The target is an esterase from Limosilactobacillus.

Target sequence: MQVGYLIHGTSTRDDDWFPWLEASLKPQVNLERLWLPQPFDPDPLEWERAMEEQMNPVAGTLLVAHSLGCLATLRYIEQNTVKDLRLVLVGAFDQPLPAYPQLEAFCQPPLDYAQIKTKVSAATIITARDDYIAPADLAVQVAQRLAAKLIELSTGGHFLTSDGYQQFPLVKAECLKLID

Starting binder sequence: MRRLSEAERRRVRELRAEYPNAEPIPVYYFNGETGKVVRFDYLFDPDTERSHEYTETPYEIDSDDPALLADVEEV

Structure prediction before any mutation:
Amino acid sequence: MQVGYLIHGTSTRDDDWFPWLEASLKPQVNLERLWLPQPFDPDPLEWERAMEEQMNPVAGTLLVAHSLGCLATLRYIEQNTVKDLRLVLVGAFDQPLPAYPQLEAFCQPPLDYAQIKTKVSAATIITARDDYIAPADLAVQVAQRLAAKLIELSTGGHFLTSDGYQQFPLVKAECLKLID
Amino acid sequence: MRRLSEAERRRVRELRAEYPNAEPIPVYYFNGETGKVVRFDYLFDPDTERSHEYTETPYEIDSDDPALLADVEEV
Repeated sequence: MQVGYLIHGTSTRDDDWFPWLEASLKPQVNLERLWLPQPFDPDPLEWERAMEEQMNPVAGTLLVAHSLGCLATLRYIEQNTVKDLRLVLVGAFDQPLPAYPQLEAFCQPPLDYAQIKTKVSAATIITARDDYIAPADLAVQVAQRLAAKLIELSTGGHFLTSDGYQQFPLVKAECLKLID
Repeated sequence: MRRLSEAERRRVRELRAEYPNAEPIPVYYFNGETGKVVRFDYLFDPDTERSHEYTETPYEIDSDDPALLADVEEV
């Protein structure tokens, strides 16, 4: 059984498609959902500590992230030595969001993608053209910087429960493609 | 906007007949060495969780091309 981690954003670990994905990947993947503190008023140092405490990835580990969780995951990878990581990033951004200036601290300092790429063997970025929180062009930039596979849906919003995403078969399919 | 060929339209009709809930997903692969992006077009069927390619050949675009996120003809 493959080990993986799910890193939520400014939802909770129990929202959106997160519990469904954990259940749906069994028995192929044991996907552990992180508990990131204060997801509605997040702090970069608290999240960094929480990720260090809750994650112990090894070569081949699957990391699945949503929204701010994508940026936090890339920061974690930058700061850690594990290689051969497999990523699925949903609604990704690595630059400040105009409507959410309180998240700017997560964006600093800029990510070192040259270093990150030495640790990531495969990545899939999923975005929607109508994402009203994290504009799709930011996810395109993350995909370019990672040399990743990009899936750009015409609709999907920010892939929240309120956007109709309590299940996300496409993410499951992409996760299974990245593990062998 | 990229137009589908007659063969590609026929392929889409066949796939939609078999997988009525399938939805289009454009997929892009970035080549950091060449600065090119290769685009593939699939119908993703949520019921079987499988993707089915419907374009005859993928096509390359420059990664800094303003048409990078341009639509392909809707299926």

All structures here, and every gain, loss or tie in binding, are computed estimates rather than measurements.

## Mutant 1: F44N, E49A

Binder F44 rests on target P169, L170 and A173, and binder E49 forms a salt bridge with target K172. Do F44N and E49A improve predicted affinity over the starting baseline?

Prediction: No, affinity drops sharply. N44 makes no lasting contact, and A49 touches only target P169. Losing a hydrophobic anchor and a charge pair together probably explains the drop.

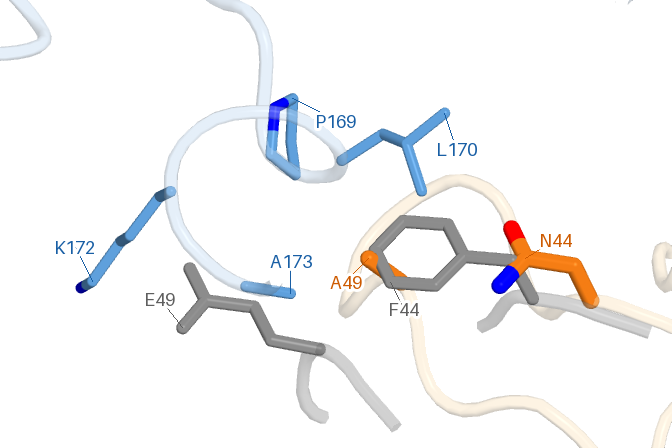
E49A and F44N near target P169, L170, K172 and A173, with old side chains gray, new ones orange and target residues blue. Dashes in these pictures mark polar contacts in a single prediction; a bond that most other predictions lack is treated as absent in the text.

## Mutant 2: P26A, A70E

Binder P26 touches target E152 and shares a backbone hydrogen bond with it, while binder A70's backbone bonds to target R129. With P26A and A70E, is predicted binding tighter or looser?

Prediction: Tighter, and both mutations enter the baseline. A26 keeps the backbone bond, E70 only grazes R129, and binder L68 and L69 gain contacts with target V140 and A136 respectively. Alanine may suit a strand better than proline, but neither mutation is tested alone.

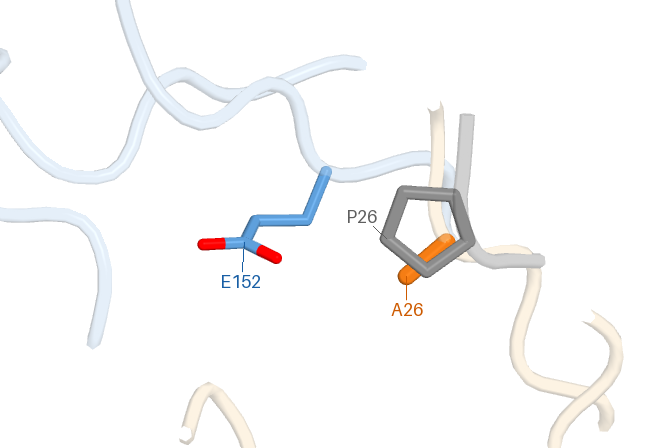
P26A beside target E152.

## Mutant 3: F44I, E70W

Binder F44 covers target P169, L170 and A173, while binder E70 skims target R129. Do F44I and E70W improve modelled binding?

Prediction: No, they make it worse. W70 spreads across target R129, A136, D137, V140 and E152, but I44 hardly reaches L170. The new loop contacts apparently cannot make up for the lost ring.

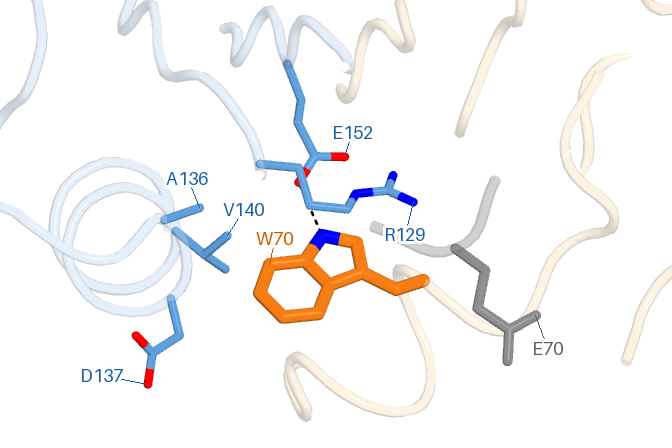
E70W among target R129, A136, D137, V140 and E152.

## Mutant 4: Y29E, E49K

Binder Y29 lies against target K149, and binder E49 pairs with target K172. How would Y29E and E49K change predicted engagement?

Prediction: They weaken it. E29 scarcely meets K149, and K49 moves to target G164, Y165, P169 and L170. Binder I25 and F30 lose some packing, suggesting that the mutations unsettle the interface as well as removing a salt bridge.

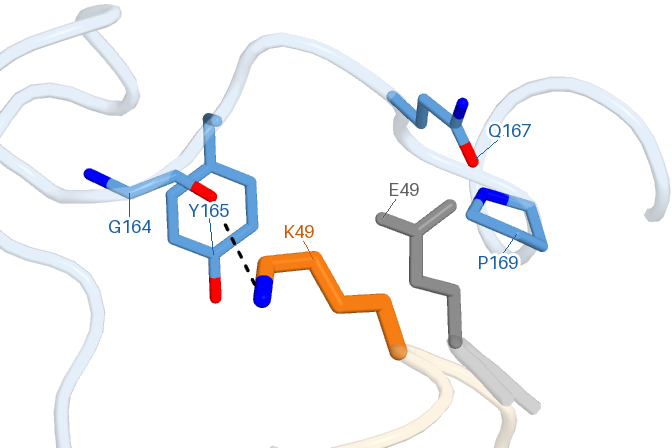
E49K near target G164, Y165, Q167 and P169, with the old binder laid onto the new pose.

## Mutant 5: A26L, V27F

Binder A26 bonds to the backbone of target E152, and binder V27 touches target K149 and I151. Do A26L and V27F leave predicted binding better or worse?

Prediction: Much worse. Both positions keep their contacts, while binder L68 and L69 lose packing on the target. Extra bulk may shift the binder, but the contacts do not clearly explain so large a loss.

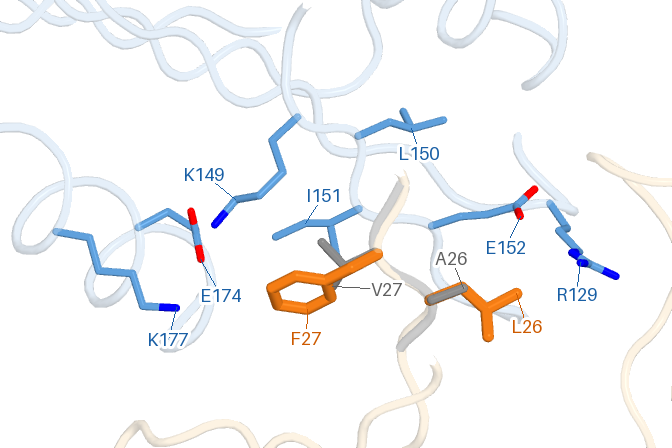
V27F and A26L near target K149, L150, I151 and E152.

## Mutant 6: R50E, Y59E

Neither binder R50 nor Y59 has a lasting target contact. Do R50E and Y59E raise predicted affinity?

Prediction: Yes, affinity improves, and both join the baseline. Neither glutamate settles on the target, although binder F30, S63 and L69 gain packing on target A147, Q144 and D137 respectively. The benefit is presumably indirect, perhaps through charge or binder shape.

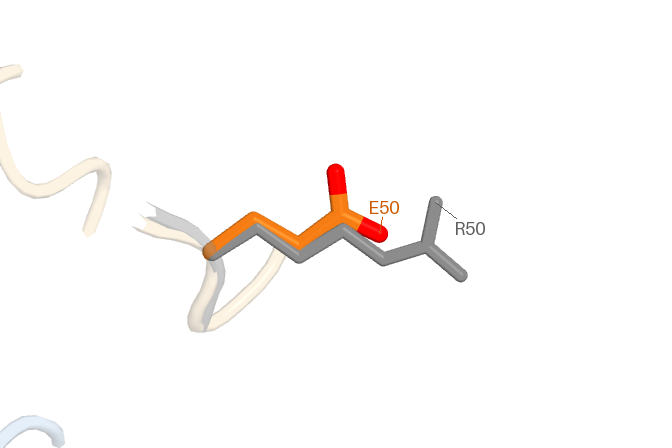
R50E, with no target residue close enough to draw.

## Mutant 7: F30G, F44W, L69I, E70D

Binder F30 covers target A143, Q144, A147 and L150, and binder F44 covers target P169, L170 and A173. Binder L69 touches target A136, D137 and V140 and, like binder E70, bonds through its backbone to target R129. Is the F30G, F44W, L69I, E70D mutant predicted to bind more tightly or more loosely?

Prediction: Far more loosely. G30 loses its whole patch, and I69 trades its packing for target E152, while W44 and D70 keep their contacts. Removing the ring at 30 is a likely cause, though the mutations cannot be separated.

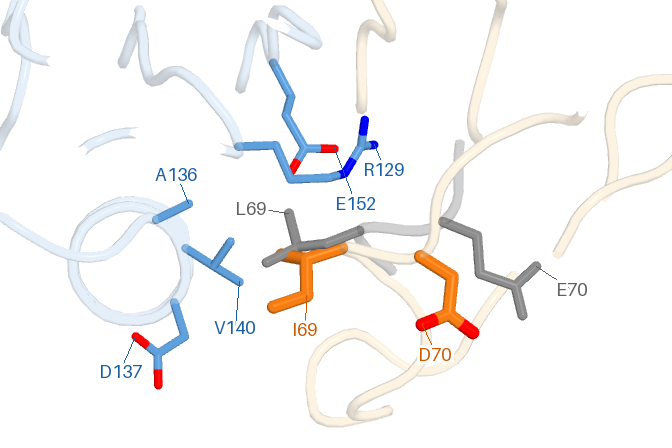
L69I and E70D near target R129, A136, D137, V140 and E152.

## Mutant 8: F44H, E49I

Binder F44 sits on target P169, L170 and A173, beside the salt bridge from binder E49 to target K172. Do F44H and E49I improve computed binding?

Prediction: No, they make it far worse. The binder cannot be placed reliably, so its contacts are unknown. Histidine plausibly suits this nonpolar patch poorly, and isoleucine cannot form the salt bridge.

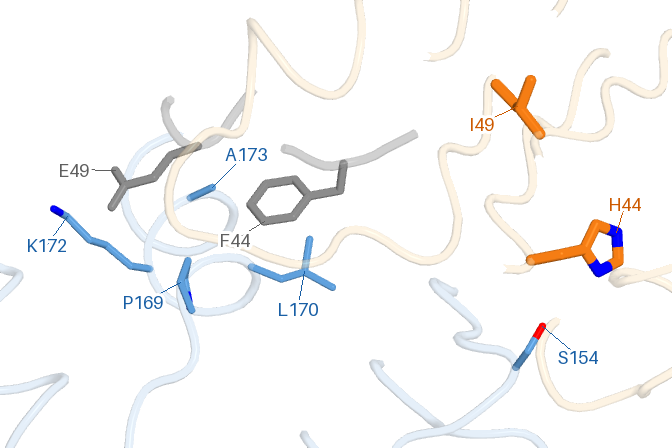
F44H and E49I, laid onto the earlier design's pose, near target P169, L170, K172 and A173.

## Mutant 9: I25H, F30M

Binder I25 touches target I151, L153 and L170, and binder F30 touches target A143, Q144, A147 and L150. What do I25H and F30M do to modelled engagement?

Prediction: They weaken it. M30 keeps the same partners, but H25 loses L170. A polar ring probably fits this hydrophobic cluster less well, though the flexible methionine may also contribute.

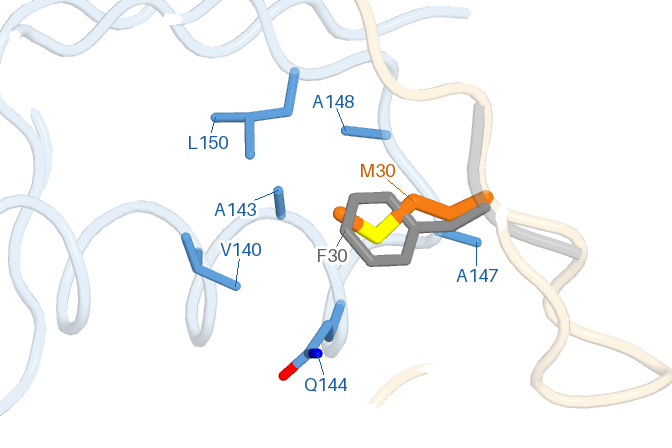
F30M near target A143, Q144, A147 and L150.

## Mutant 10: A26F, Y28Q

Binder A26 and Y28 form backbone bonds with target E152 and L150 respectively, and Y28 also leans on L150. Is predicted binding better or worse with A26F and Y28Q?

Prediction: Neither; it looks about equal, and the baseline stays. F26 adds packing on E152 and Q28 a hydrogen bond to it, while binder S63 and D71 lose contacts. Both backbone bonds survive, which may explain the tolerance.

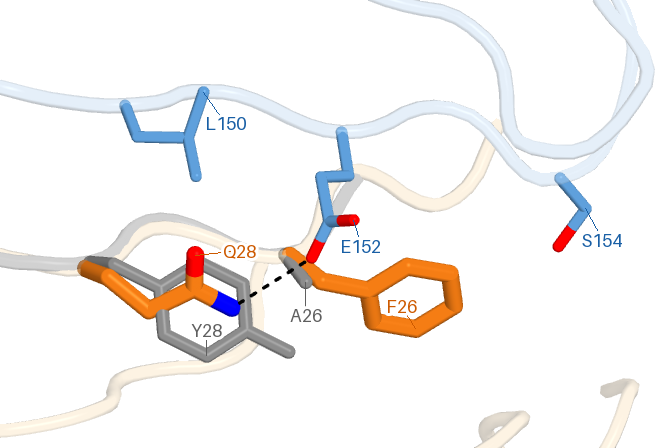
Y28Q and A26F beside target L150, E152 and S154.

## Mutant 11: I25L, E70A

Binder I25 nestles against target I151, L153 and L170, and binder E70's backbone bonds to target R129. Do I25L and E70A improve predicted affinity?

Prediction: No, affinity is steady, and neither is kept. L25 retains all three partners, while A70 only brushes R129. Leucine appears to supply the same hydrophobic reach as isoleucine.

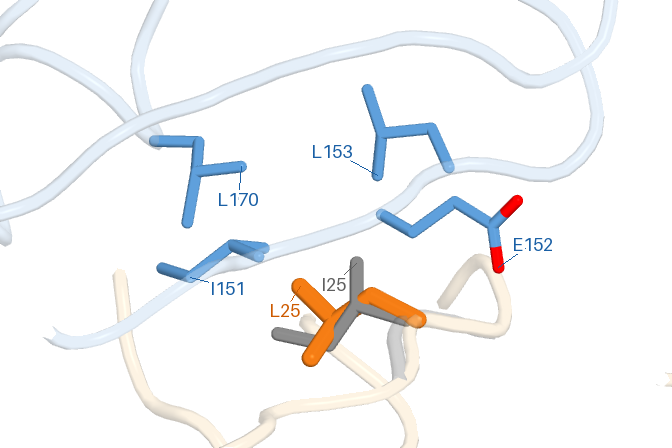
I25L near target I151, E152, L153 and L170.

## Mutant 12: L69E, E70A

Binder L69 touches target A136, D137 and V140, and both it and binder E70 make backbone bonds to target R129. With L69E and E70A, is modelled binding tighter or looser?

Prediction: Neither; it matches the baseline, which stays. E69 keeps its backbone bond but loses its packing and sits near the like-charged D137, while A70 has no lasting contact. These loop side chains seem to contribute little.

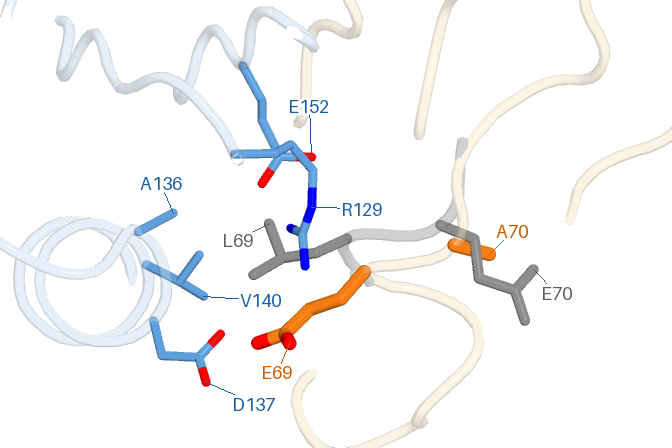
L69E and E70A near target R129, A136, D137, V140 and E152.

## Mutant 13: S5T, E18Q, Y28H, I61R

Binder Y28 packs against target L150 and bonds to its backbone, while binder S5, E18 and I61 have no lasting target contact. Do S5T, E18Q, Y28H and I61R improve predicted binding?

Prediction: Yes, and all four enter the baseline. H28 keeps the L150 contacts and hydrogen-bonds to target E152, while the other three stay off the interface. Binder R39 gains a salt bridge with E152, and binder A26 packs against it. Better pairing around this acid may help, but no single mutation can be credited.

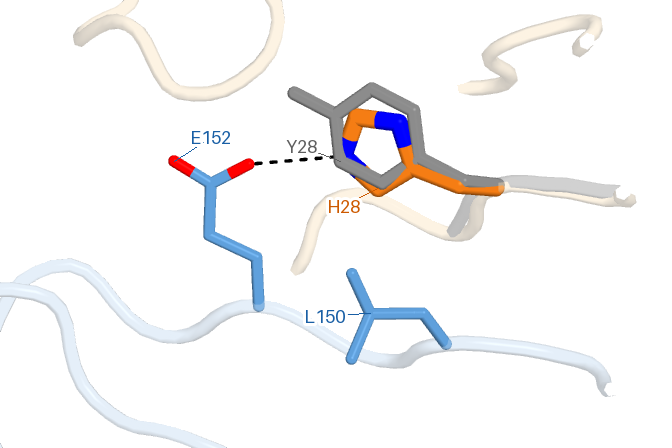
Y28H beside target L150 and E152.

## Mutant 14: H28V, F44Y

Binder H28 contacts target L150 and E152, and binder F44 lies across target P169, L170 and A173. How would H28V and F44Y alter computed engagement?

Prediction: They weaken it greatly. V28 keeps the L150 contacts, but its bond to E152 goes, as does binder R39's salt bridge. Y44 touches only L170, perhaps because its hydroxyl suits the nonpolar patch poorly.

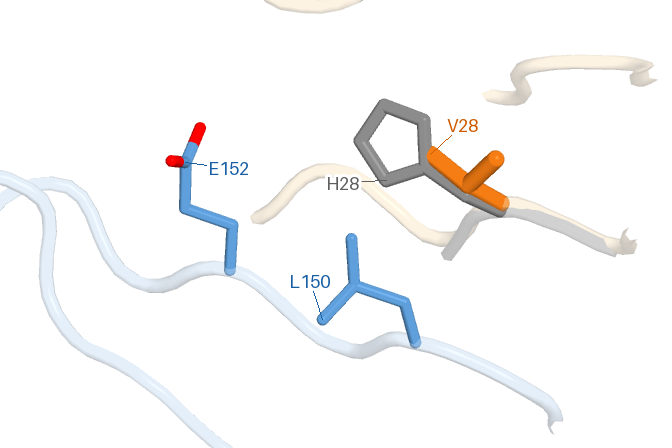
H28V beside target L150 and E152.

## Mutant 15: H28Y, G32P

Binder H28 bonds to target L150 and E152, and binder G32 just reaches target A147. Do H28Y and G32P leave predicted binding better or worse?

Prediction: Neither; it is about equal, so the baseline stands. Y28 keeps both bonds, and P32 packs against A147 as binder F30 loses that contact. The changes seem to rearrange contacts without net benefit.

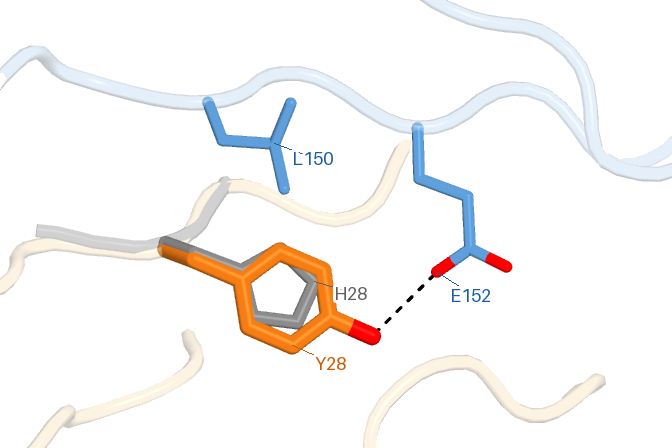
H28Y next to target L150 and E152.

## Mutant 16: I25T, E49S, L68K, D71S

Binder I25 touches target I151, L153 and L170, and binder L68 grazes target V140 and E152. Binder E49 and D71 form salt bridges with target K172 and R129 respectively. Do I25T, E49S, L68K and D71S increase predicted affinity?

Prediction: No, affinity drops. T25 loses L170, K68 makes no lasting contact, and both salt bridges go, although S71 hydrogen-bonds to R129. Weaker packing and lost charge pairs probably share the blame.

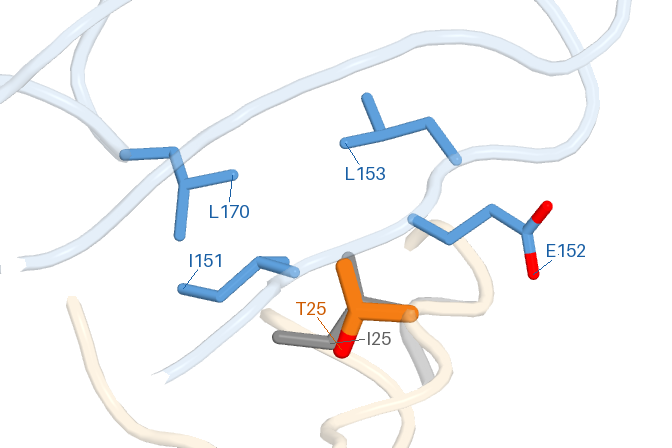
I25T near target I151, E152, L153 and L170.

## Mutant 17: H28Y, E70A

Binder H28 bonds to target L150 and E152, and binder E70's backbone also bonds to E152. Is the H28Y, E70A mutant predicted to bind more tightly or more loosely?

Prediction: Neither; it matches the baseline and is not kept. Y28 preserves both bonds, while A70 barely meets target R129 and E152. Tyrosine again substitutes well, suggesting that histidine itself does not explain mutant 13's gain.

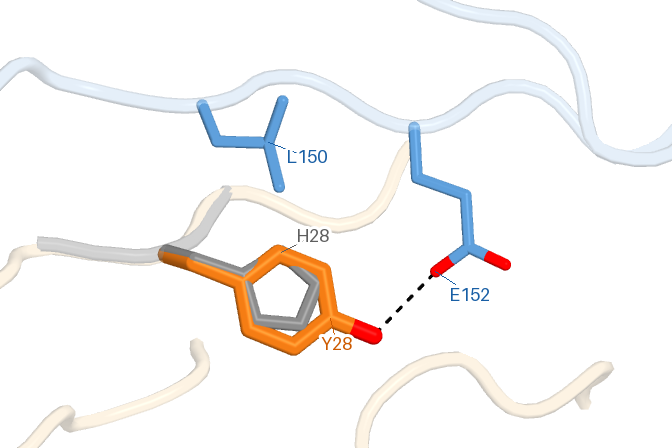
H28Y alongside target L150 and E152.

## Mutant 18: I25V, Y29D, R39W, F44Y

Binder I25 touches target I151, L153 and L170, and binder Y29 touches target K149. Binder R39 pairs with target E152, and binder F44 covers target P169, L170 and A173. Do I25V, Y29D, R39W and F44Y improve modelled binding?

Prediction: No, they make it far worse. V25 retains only I151, D29 hardly touches K149, and W39 loses the salt bridge. Y44 keeps its partners here, so the losses at the other three positions may matter more.

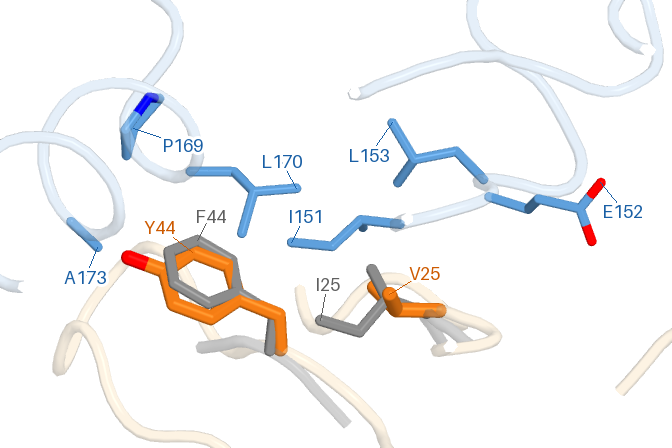
F44Y and I25V near target I151, L153, P169, L170 and A173.

## The final design

Mutant 13 is the best design, predicted to bind far better than the start and with a confidently modelled interface. It carries S5T, E18Q, P26A, Y28H, R50E, Y59E, I61R and A70E.

Final binder sequence: MRRLTEAERRRVRELRAQYPNAEPIAVHYFNGETGKVVRFDYLFDPDTEESHEYTETPEERDSDDPALLEDVEEV

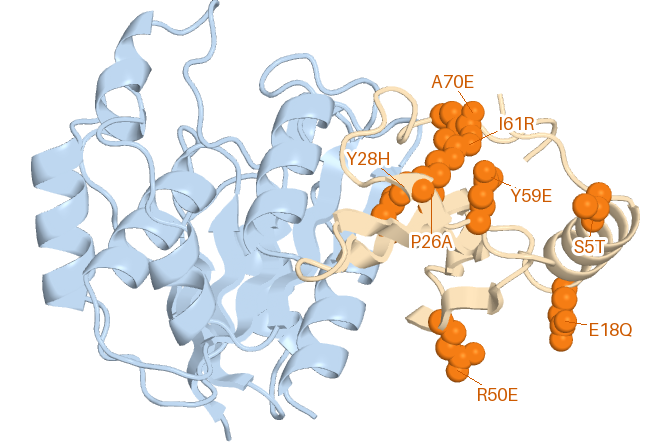
The final complex, with the target pale blue, the binder pale orange and side chains that differ from the start as orange spheres.

## What this target wants

The predictions favor a binder strand whose backbone pairs with target L150 and E152, flanked by hydrophobic anchors. On the binder, these are isoleucine or leucine at 25, reaching target L170; phenylalanine at 30, beside target A143, Q144 and L150; and phenylalanine at 44, over target P169, L170 and A173. Every mutant replacing F44 fares worse, though each carries other mutations too.

Around this core, the predictions favor binder E49 facing target K172, binder Y29 on target K149, and binder R39 with histidine or tyrosine at 28 facing target E152. Binder D71 supplies a salt bridge to target R129, while binder positions 69 and 70 are more forgiving.

The changes to avoid, as modelled, are shrinking the anchors or making them polar, removing the acid at binder 49, placing an acid at 29, and enlarging 26 and 27 together.